# Nanobody substitutions against zebrafish MYLIP-A

A tyrosine stands on a helix beside a short strand, in a patch of surface bordered by lysines and arginines. This is the modelled binding site on the target, the E3 ubiquitin-protein ligase MYLIP-A (mylipa) of Danio rerio. All structures and binding outcomes here come from a structure prediction model, and none is measured in an assay.

Target sequence: MLCHVTRPDAVVMEIEVDAKANGEDCLNKVCRKLGIIEVDYFGLQFSGSKGENLWLNLRNRISQQMDNLTPCRLRLRVKFFVEPHLILQEQTRHLFFMHVKEDLHRGHLRMCSEQAQELSALLAQAEFGDYNQNTAKYWYTELCGSEPNQTTINSIIAKHKALEGLSQASVEYQALQLVSSLEHYGVEWHWARDAEAQRLAIGVGPEGIAICRDDFSLVNRISYPIIQIATQSGKSVYLTVTKESSDSVVLLFKLISNRAASGLYRAITETHAFYRCDT

Starting nanobody: EVKLVESGGGLVQPGGSLRLSCAASGFTFSESMMSWYRQTPGKQRDLVADIDKDGSTKYADSVKGRFTISRDNTKNTVYLQMNSLKPEDTAVYYCTTEKRALTFMEGTETEYWGQGTQVTVSS

A model of the two together, with the target as the first chain:
């Protein structure tokens, strides 16, 4: 079985696995080819028939999870984020950086103007090197998605000049340090509806679950210690949580498909397990 | 309490037929996807067939055209009609539904499977 695995840097790898291989077999081959020993941070994603962004279950057969196997199309992504100082390999940090760069480009990271300008300078140094007055305007326009105003450009220039001579690895690490301080670092977002069919954005992160409206305004936060039971049934995910009064309440999230509901259930249960063991 | 009980297995000659049944209780059967899996000793469980709530079906390539999954929502029962049986179809057959739960305090995950029914295809 041939897999086309797209790396976070958009490079496509061709990986052959046994016809009965599980997801872990493919992920291990990918990480071996990349020289990655820190396999536990990564997973493989694919697209569902309704446009879902799904994690390949590493313990189950690839052929049972995918609609098209000729070729099997997968994306190597960071599944679990940790503080940058806990990452042992430079190559692992590079893949984290490329994932974060993509999230920034898609507007999935919220930050103040000062942080955005600092990150833009770090990205420019990492991708293009030391400040160059002849080309920097093109760099900042590309990074920002549109031409920034002159005040913003001047701020980025000052920050970029301060990075002169720093290696790509050094500025990628600084970028990860900056991004790791942001409110939603390591948070995975899932679209759902509540019991009254109101749209929700469910953020699953290292510390718990953020329940937000479709504009990402916070409705509630649920820490893992107050969750008693998570249940997936069909298109629904249920959380039994302890209220402030010590009584229990059941929260309902309905998703667009069985696969999406399974994805949210696994995101919650696996994220809790990962960060509990990592402490 | 979710309960799944398989029946209809047995010994049959190559080219023969069997019909497996799975009686379900403890959940809303008519709203659930039902599946048949099979397992040989020392191997993982393999998907055989799925049937969704609307009657849509999927089959493993190894059984297409030979096996038929069906459901009766009035009896809360899913069936597997197995025709043109081969020795390689010999396995324990399990019924399941897409339902799972995890108790956070213990970290114990529950999946819902029947006890299985043996199918043996030999001359």
């Amino acid at each position: 079985m041939l897999c086309h695995v797209t790396r976070p840097d958009a490079v496509v790898m061709e990986i052959e696995v046994d016809a009965k291989a599980n997801g872990e077999d493919c992920l291990n081959k990918v990480c071996r080819k990349l020289g990655i020993i820190e396999v536990d941070y990564f997973g493989l994603q694919f697209s569902g028939s309704k446009g879902e962004n799904l994690w390949l279950n590493l313990r189950n057969r690839i052929s049972q999870q995918m609609d098209n196997l000729t070729p099997c199309r997968l994306r190597l992504r960071v599944k679990f984020f940790v503080e940058p100082h806990l990452i042992l390999q430079e190559q692992t940090r590079h893949l984290f950086f490329m994932h974060v760069k993509e999230d920034l480009h898609r507007g999935h990271l919220r930050m103040c103007s000062e942080q955005a300008q600092e990150l833009s300078a770090l990205l420019a140094q990492a991708e293009f090197g030391d400040y160059n007055q002849n080309t920097a305007k093109y760099w900042y326009t590309e990074l920002c998605g549109s031409e920034p105003n002159q005040t913003t450009i001047n701020s980025i220039i000052a920050k970029h000049k301060a990075l002169e001579g720093l290696s790509q690895a050094s500025v990628e690490y600084q970028a990860l340090q900056l991004v790791s301080s942001l409110e939603h670092y390591g948070v995975e977002w899932h679209w759902a509806r509540d019991a009254e069919a109101q749209r929700l954005a469910i953020g699953v992160g290292p510390e718990g679950i953020a329940i937000c409206r479709d504009d990402f305004s916070l409705v509630n936060r649920i820490s893992y210690p107050i969750i008693q039971i998570a249940t997936q049934s069909g298109k629904s995910v249920y959380l039994t949580v302890t209220k402030e009064s010590s009584d229990s309440v059941v929260l309902l999230f309905k998703l667009i498909s069985n696969r999406a509901a399974s994805g949210l259930y696994r995101a919650i249960t696996e994220t809790h397990a990962f960060y509990r063991c990592d402490t | 309490e979710v309960k799944l009980v398989e029946s209809g297995g047995g010994l049959v000659q190559p080219g023969g037929s069997l019909r497996l049944s799975c009686a379900a209780s403890g959940f809303t059967f008519s709203e659930s996807m039902m599946s048949w899996y099979r397992q040989t000793p020392g191997k993982q469980r393999d998907l055989v067939a799925d049937i969704d709530k609307d009657g849509s079906t999927k089959y493993a390539d190894s059984v297409k055209g030979r096996f038929t999954i069906s459901r009766d929502n009035t009896k809360n029962t899913v069936y597997l009609q197995m025709n043109s049986l081969k020795p390689e179809d010999t396995a324990v057959y399990y019924c399941t539904t897409e339902k799972r739960a995890l108790t956070f305090m213990e970290g114990t995950e529950t999946e819902y499977w029947g006890q299985g029914t043996q199918v043996t295809v030999s001359s």

Numbering runs sequentially along each chain, with no antibody scheme. In the starting model, the binder's CDR3 loop lies along the strand: its F104, L102, R100 and E98 form backbone hydrogen bonds with target Q228, A230, Q232 and G234, respectively. Binder R100 and E109 rest against the tyrosine, Y265. In the binder's framework, D46 forms a salt bridge with target R61, and L47 leans on target Q64. Each round modifies the running best, initially this design.

## Round 1: R100Q

With R100Q in CDR3, predicted binding is far weaker. The arginine pairs its backbone with target Q232 and lies against Y265, whereas the glutamine variant cannot be placed reliably. Glutamine offers the same backbone groups, so the loss probably comes from the side chain: arginine's long, flat-tipped cation suits an aromatic ring.

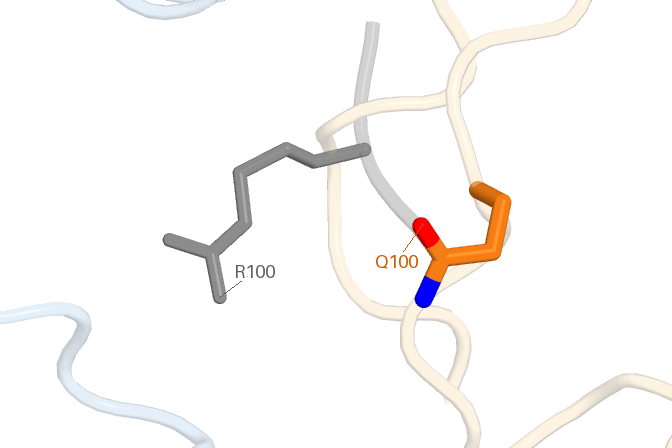
R100Q is shown with the old binder laid onto the new pose, the old side chain gray and the new one orange; target residues, blue in close-ups, are too distant to draw. Here and below, any dashes link polar atoms that lie close in one sampled model; the text goes by what most predictions agree on, which may be fewer bonds.

## Round 2: K99Q

The neighbouring CDR3 substitution, K99Q, is predicted to impair binding. The lysine only grazes target T231, Q232 and S233, yet with glutamine the binder's position becomes uncertain. Such light contacts do not explain the result. K99 stays.

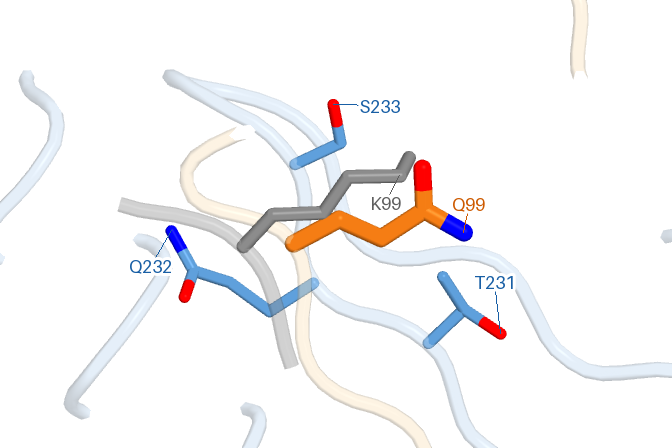
K99Q is shown with target T231, Q232 and S233.

## Round 3: K53S

K53S, in CDR2, is expected to enhance affinity. The lysine has no steady partner, and the serine just brushes target K235. Elsewhere, binder D52 gains a hydrogen bond to target N258, binder K58 gains one to the backbone of target M66, and binder K99 settles against target S233. Binder E98 loses its bond to N258, and binder F104 leaves target I268.

Removing a long, positive side chain near a target lysine may let the loop sit more comfortably. This variant becomes the running best.

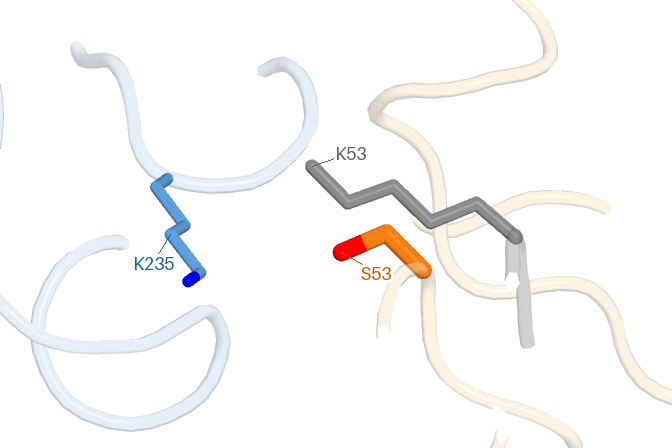
K53S is shown with target K235.

## Round 4: K58N and E98T

Combining K58N in CDR2 with E98T in CDR3 has a strongly negative predicted effect. In the running best, K58 hydrogen-bonds to the backbone of target Q64 and M66, while E98 pairs backbone to backbone with target G234. The double variant finds no dependable binding mode. This round cannot divide the blame, and neither substitution is kept.

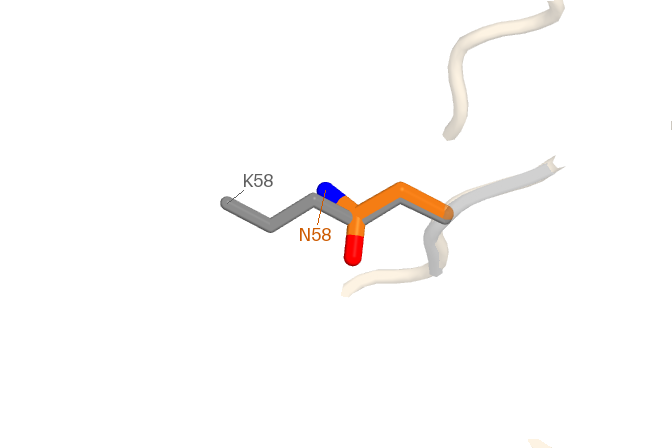
K58N is shown with the old binder overlaid on the new pose and no target residue near enough to draw.

## Round 5: K58M

The K58M variant is expected to be a much weaker binder. Methionine approaches lysine in length but cannot donate the hydrogen bonds that reach the backbone of target Q64 and M66, and the model no longer settles on a complex. Length alone appears insufficient, and K58 remains.

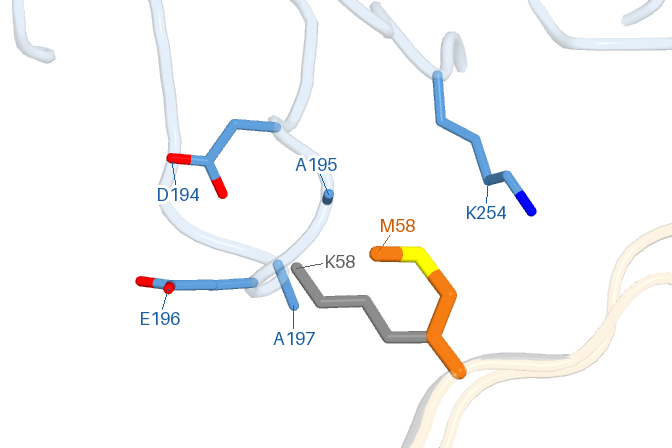
An overlay shows K58M with target D194, A195, E196, A197 and K254.

## Round 6: K58Q

K58Q is predicted to impair binding severely. Glutamine can donate hydrogen bonds, but no trustworthy pose shows it taking over those to target Q64 and M66. Since methionine, glutamine and, in a pair, asparagine all fare badly, the backbone carbonyls there probably favor a charged amine on a long arm. The running best still carries only K53S.

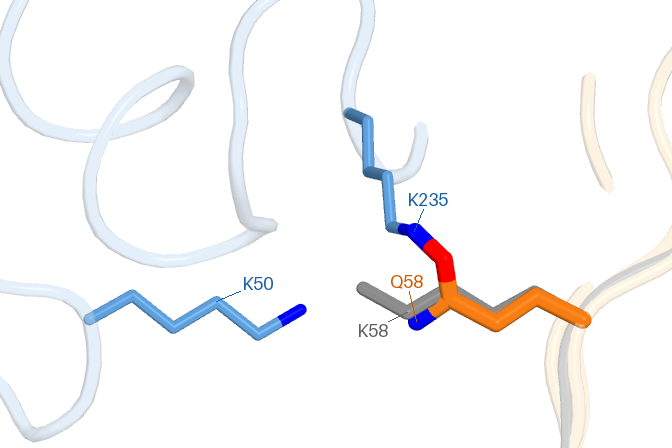
An overlay shows K58Q with target K50 and K235.

## Round 7: S32L and E98D

With S32L in CDR1 and E98D in CDR3, predicted binding is stronger. S32 has no lasting contact, whereas L32 rests on target S233. Position 98 exchanges its backbone bond with target G234 for one with Q232 and also hydrogen-bonds to target N258, which binder D52 releases.

Leucine may add useful buried surface, and the shorter acid may be better placed for N258, but their contributions cannot be separated. Both join K53S in the running best.

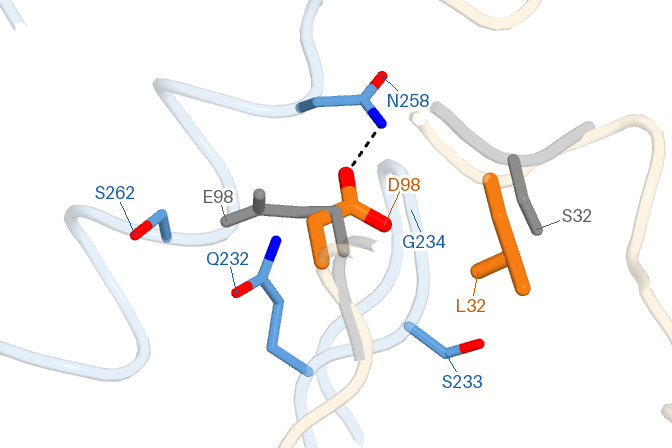
E98D and S32L are shown with target Q232, S233, G234, N258 and S262.

## Round 8: F104H

F104H, in CDR3, is expected to reduce affinity. Phenylalanine nestles among target I227, A230, T269 and H272. Histidine keeps the backbone bond to target Q228 but leans on that residue instead. Binder M33 and D52 gain contacts with target N258, as does binder D98 with G234, while binder K99 and L102 come away from target S233 and Y265.

The smaller, more polar ring likely suits this partly hydrophobic patch less well. F104 is retained.

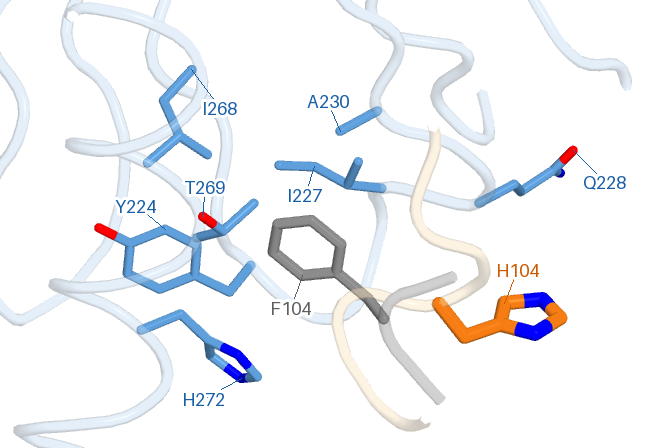
F104H is shown with target Y224, I227, Q228, A230, I268, T269 and H272.

## Round 9: D98T

For D98T in CDR3, the predicted effect is sharply negative. Aspartate hydrogen-bonds to target N258 and, through its backbone, to Q232; with threonine, no reliable complex emerges. The missing carboxylate may be responsible, or branching next to the backbone may disturb the loop. D98 stays in the running best.

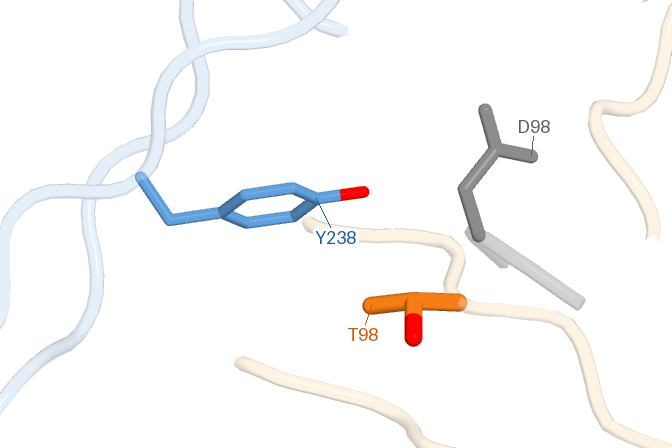
An overlay shows D98T with target Y238.

## Round 10: D54E

D54E, in CDR2, is predicted to improve binding. Aspartate holds no steady contact, but glutamate forms salt bridges with target K50 and K235 and lies along the latter. Binder M33 now rests on target N258 and binder S53 hydrogen-bonds to it, although binder L102 loses its packing against target Y265.

The charge is unchanged, so the extra methylene probably supplies the reach needed to meet the lysines. E54 is carried forward.

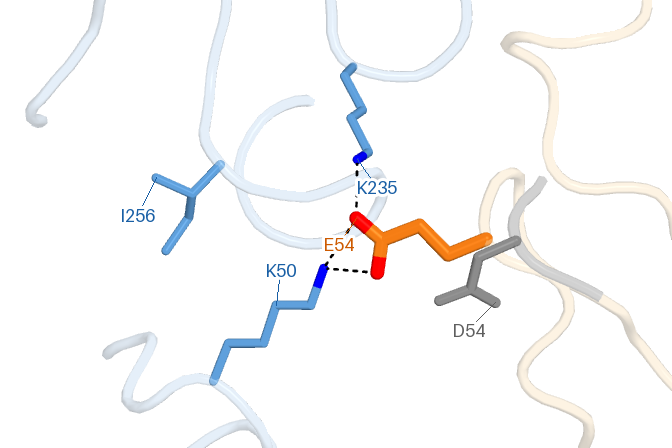
D54E is shown with target K50, K235 and I256.

## Round 11: E54M

Predicted binding is much weaker with E54M. Methionine is similarly long and flexible, but it cannot form glutamate's salt bridges with target K50 and K235, and the binder's placement becomes doubtful. Taken with the aspartate result, this suggests that position 54 needs both charge and reach. The running best keeps E54.

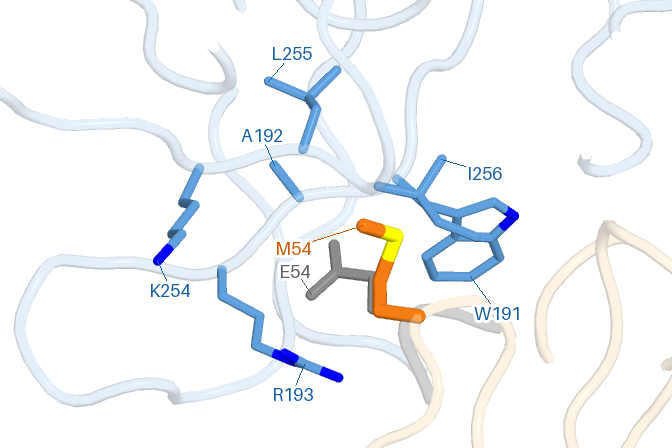
An overlay shows E54M with target W191, A192, R193, K254, L255 and I256.

## Round 12: R100E

The CDR3 charge reversal R100E is expected to reduce affinity greatly. Besides contacting target Q232 and Y265, the arginine sits near the like charge of target R266. Glutamate could in principle relieve that repulsion, yet it yields no credible pose. As with glutamine, losing arginine's fit against Y265 is a plausible cause. R100 remains.

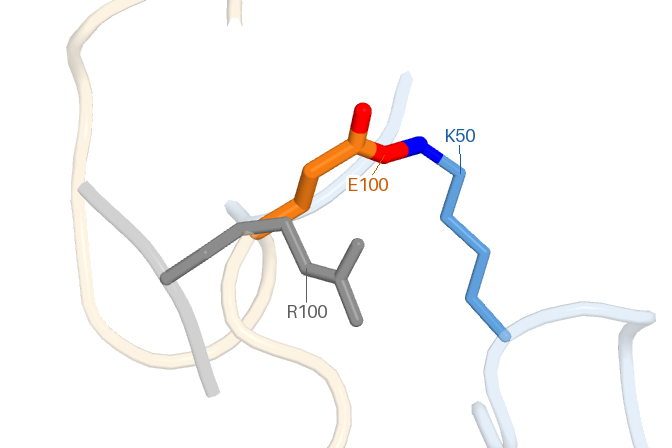
An overlay shows R100E with target K50.

## Round 13: E31Y and D98Y

A variant with E31Y in CDR1 and D98Y in CDR3 is expected to be a far weaker binder. E31 forms a salt bridge with target K254 and bonds through its backbone to target N258, which is also D98's partner. With the tyrosines, the model cannot place the binder with confidence. Lost charge or added bulk at either position could account for this, and both substitutions are dropped.

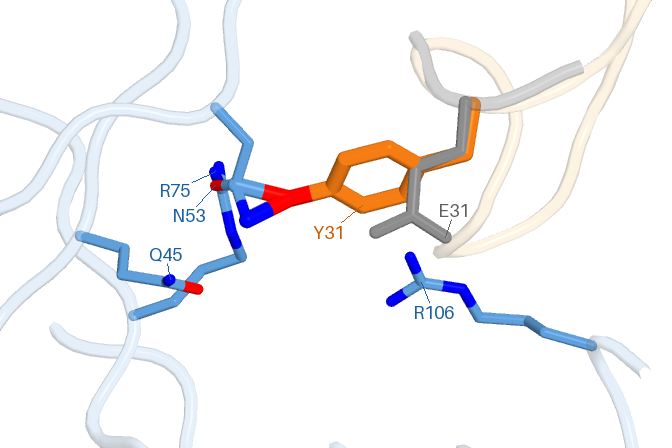
An overlay shows E31Y with target Q45, N53, R75 and R106.

## Round 14: D98L and F104I

Together, the CDR3 substitutions D98L and F104I are predicted to impair binding heavily. Leucine's side chain cannot reproduce the hydrogen bond to target N258, and isoleucine lacks the flat ring that meets target I227, A230 and H272. No convincing complex results. Either change could be responsible, and neither is carried forward.

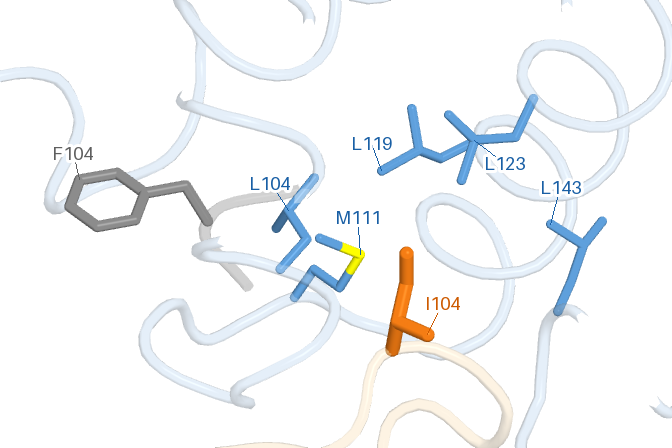
An overlay shows binder F104I with target L104, M111, L119, L123 and L143.

## The design with S32L, K53S, D54E and E98D

The round 10 variant ranks best overall. Its interface is modelled with confidence, and its predicted binding is far stronger than that of the starting design.

Its sequence: EVKLVESGGGLVQPGGSLRLSCAASGFTFSELMMSWYRQTPGKQRDLVADIDSEGSTKYADSVKGRFTISRDNTKNTVYLQMNSLKPEDTAVYYCTTDKRALTFMEGTETEYWGQGTQVTVSS

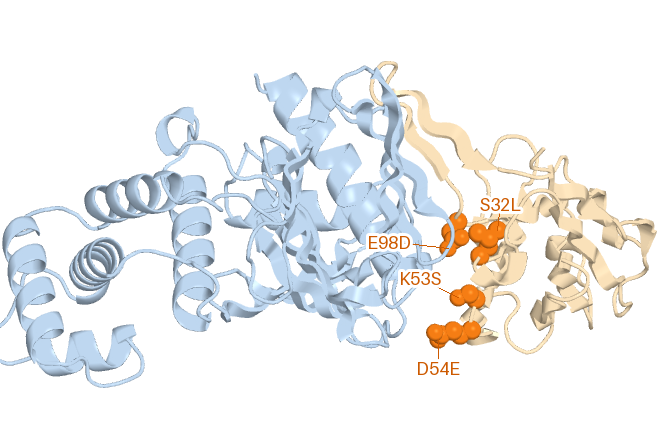
The whole complex shows the target in pale blue and the binder in pale orange, with side chains that differ from the start as orange spheres.

## What the predictions favor

The predictions favor a CDR3 that pairs its backbone with the target strand from Q228 to Q232. Along that loop they prefer arginine at 100 against target Y265, phenylalanine at 104 against target I227, A230 and H272, and lysine at 99, for reasons the contacts leave unclear. Aspartate at 98, facing target N258, and leucine at 32, on target S233, are supported as a pair.

In CDR2, they favor serine over lysine at 53, an acid at 54 long enough to reach target K50 and K235, and lysine at 58 for the target backbone around S63 and M66. Binder E31, D46 and E109 meet target K254, R61 and R266 in the model, though none is varied alone.

The changes to avoid, on these predictions, are neutral side chains at binder positions 54, 58 and 98, glutamine at 99, glutamine or glutamate at 100, and a smaller, polar ring at 104.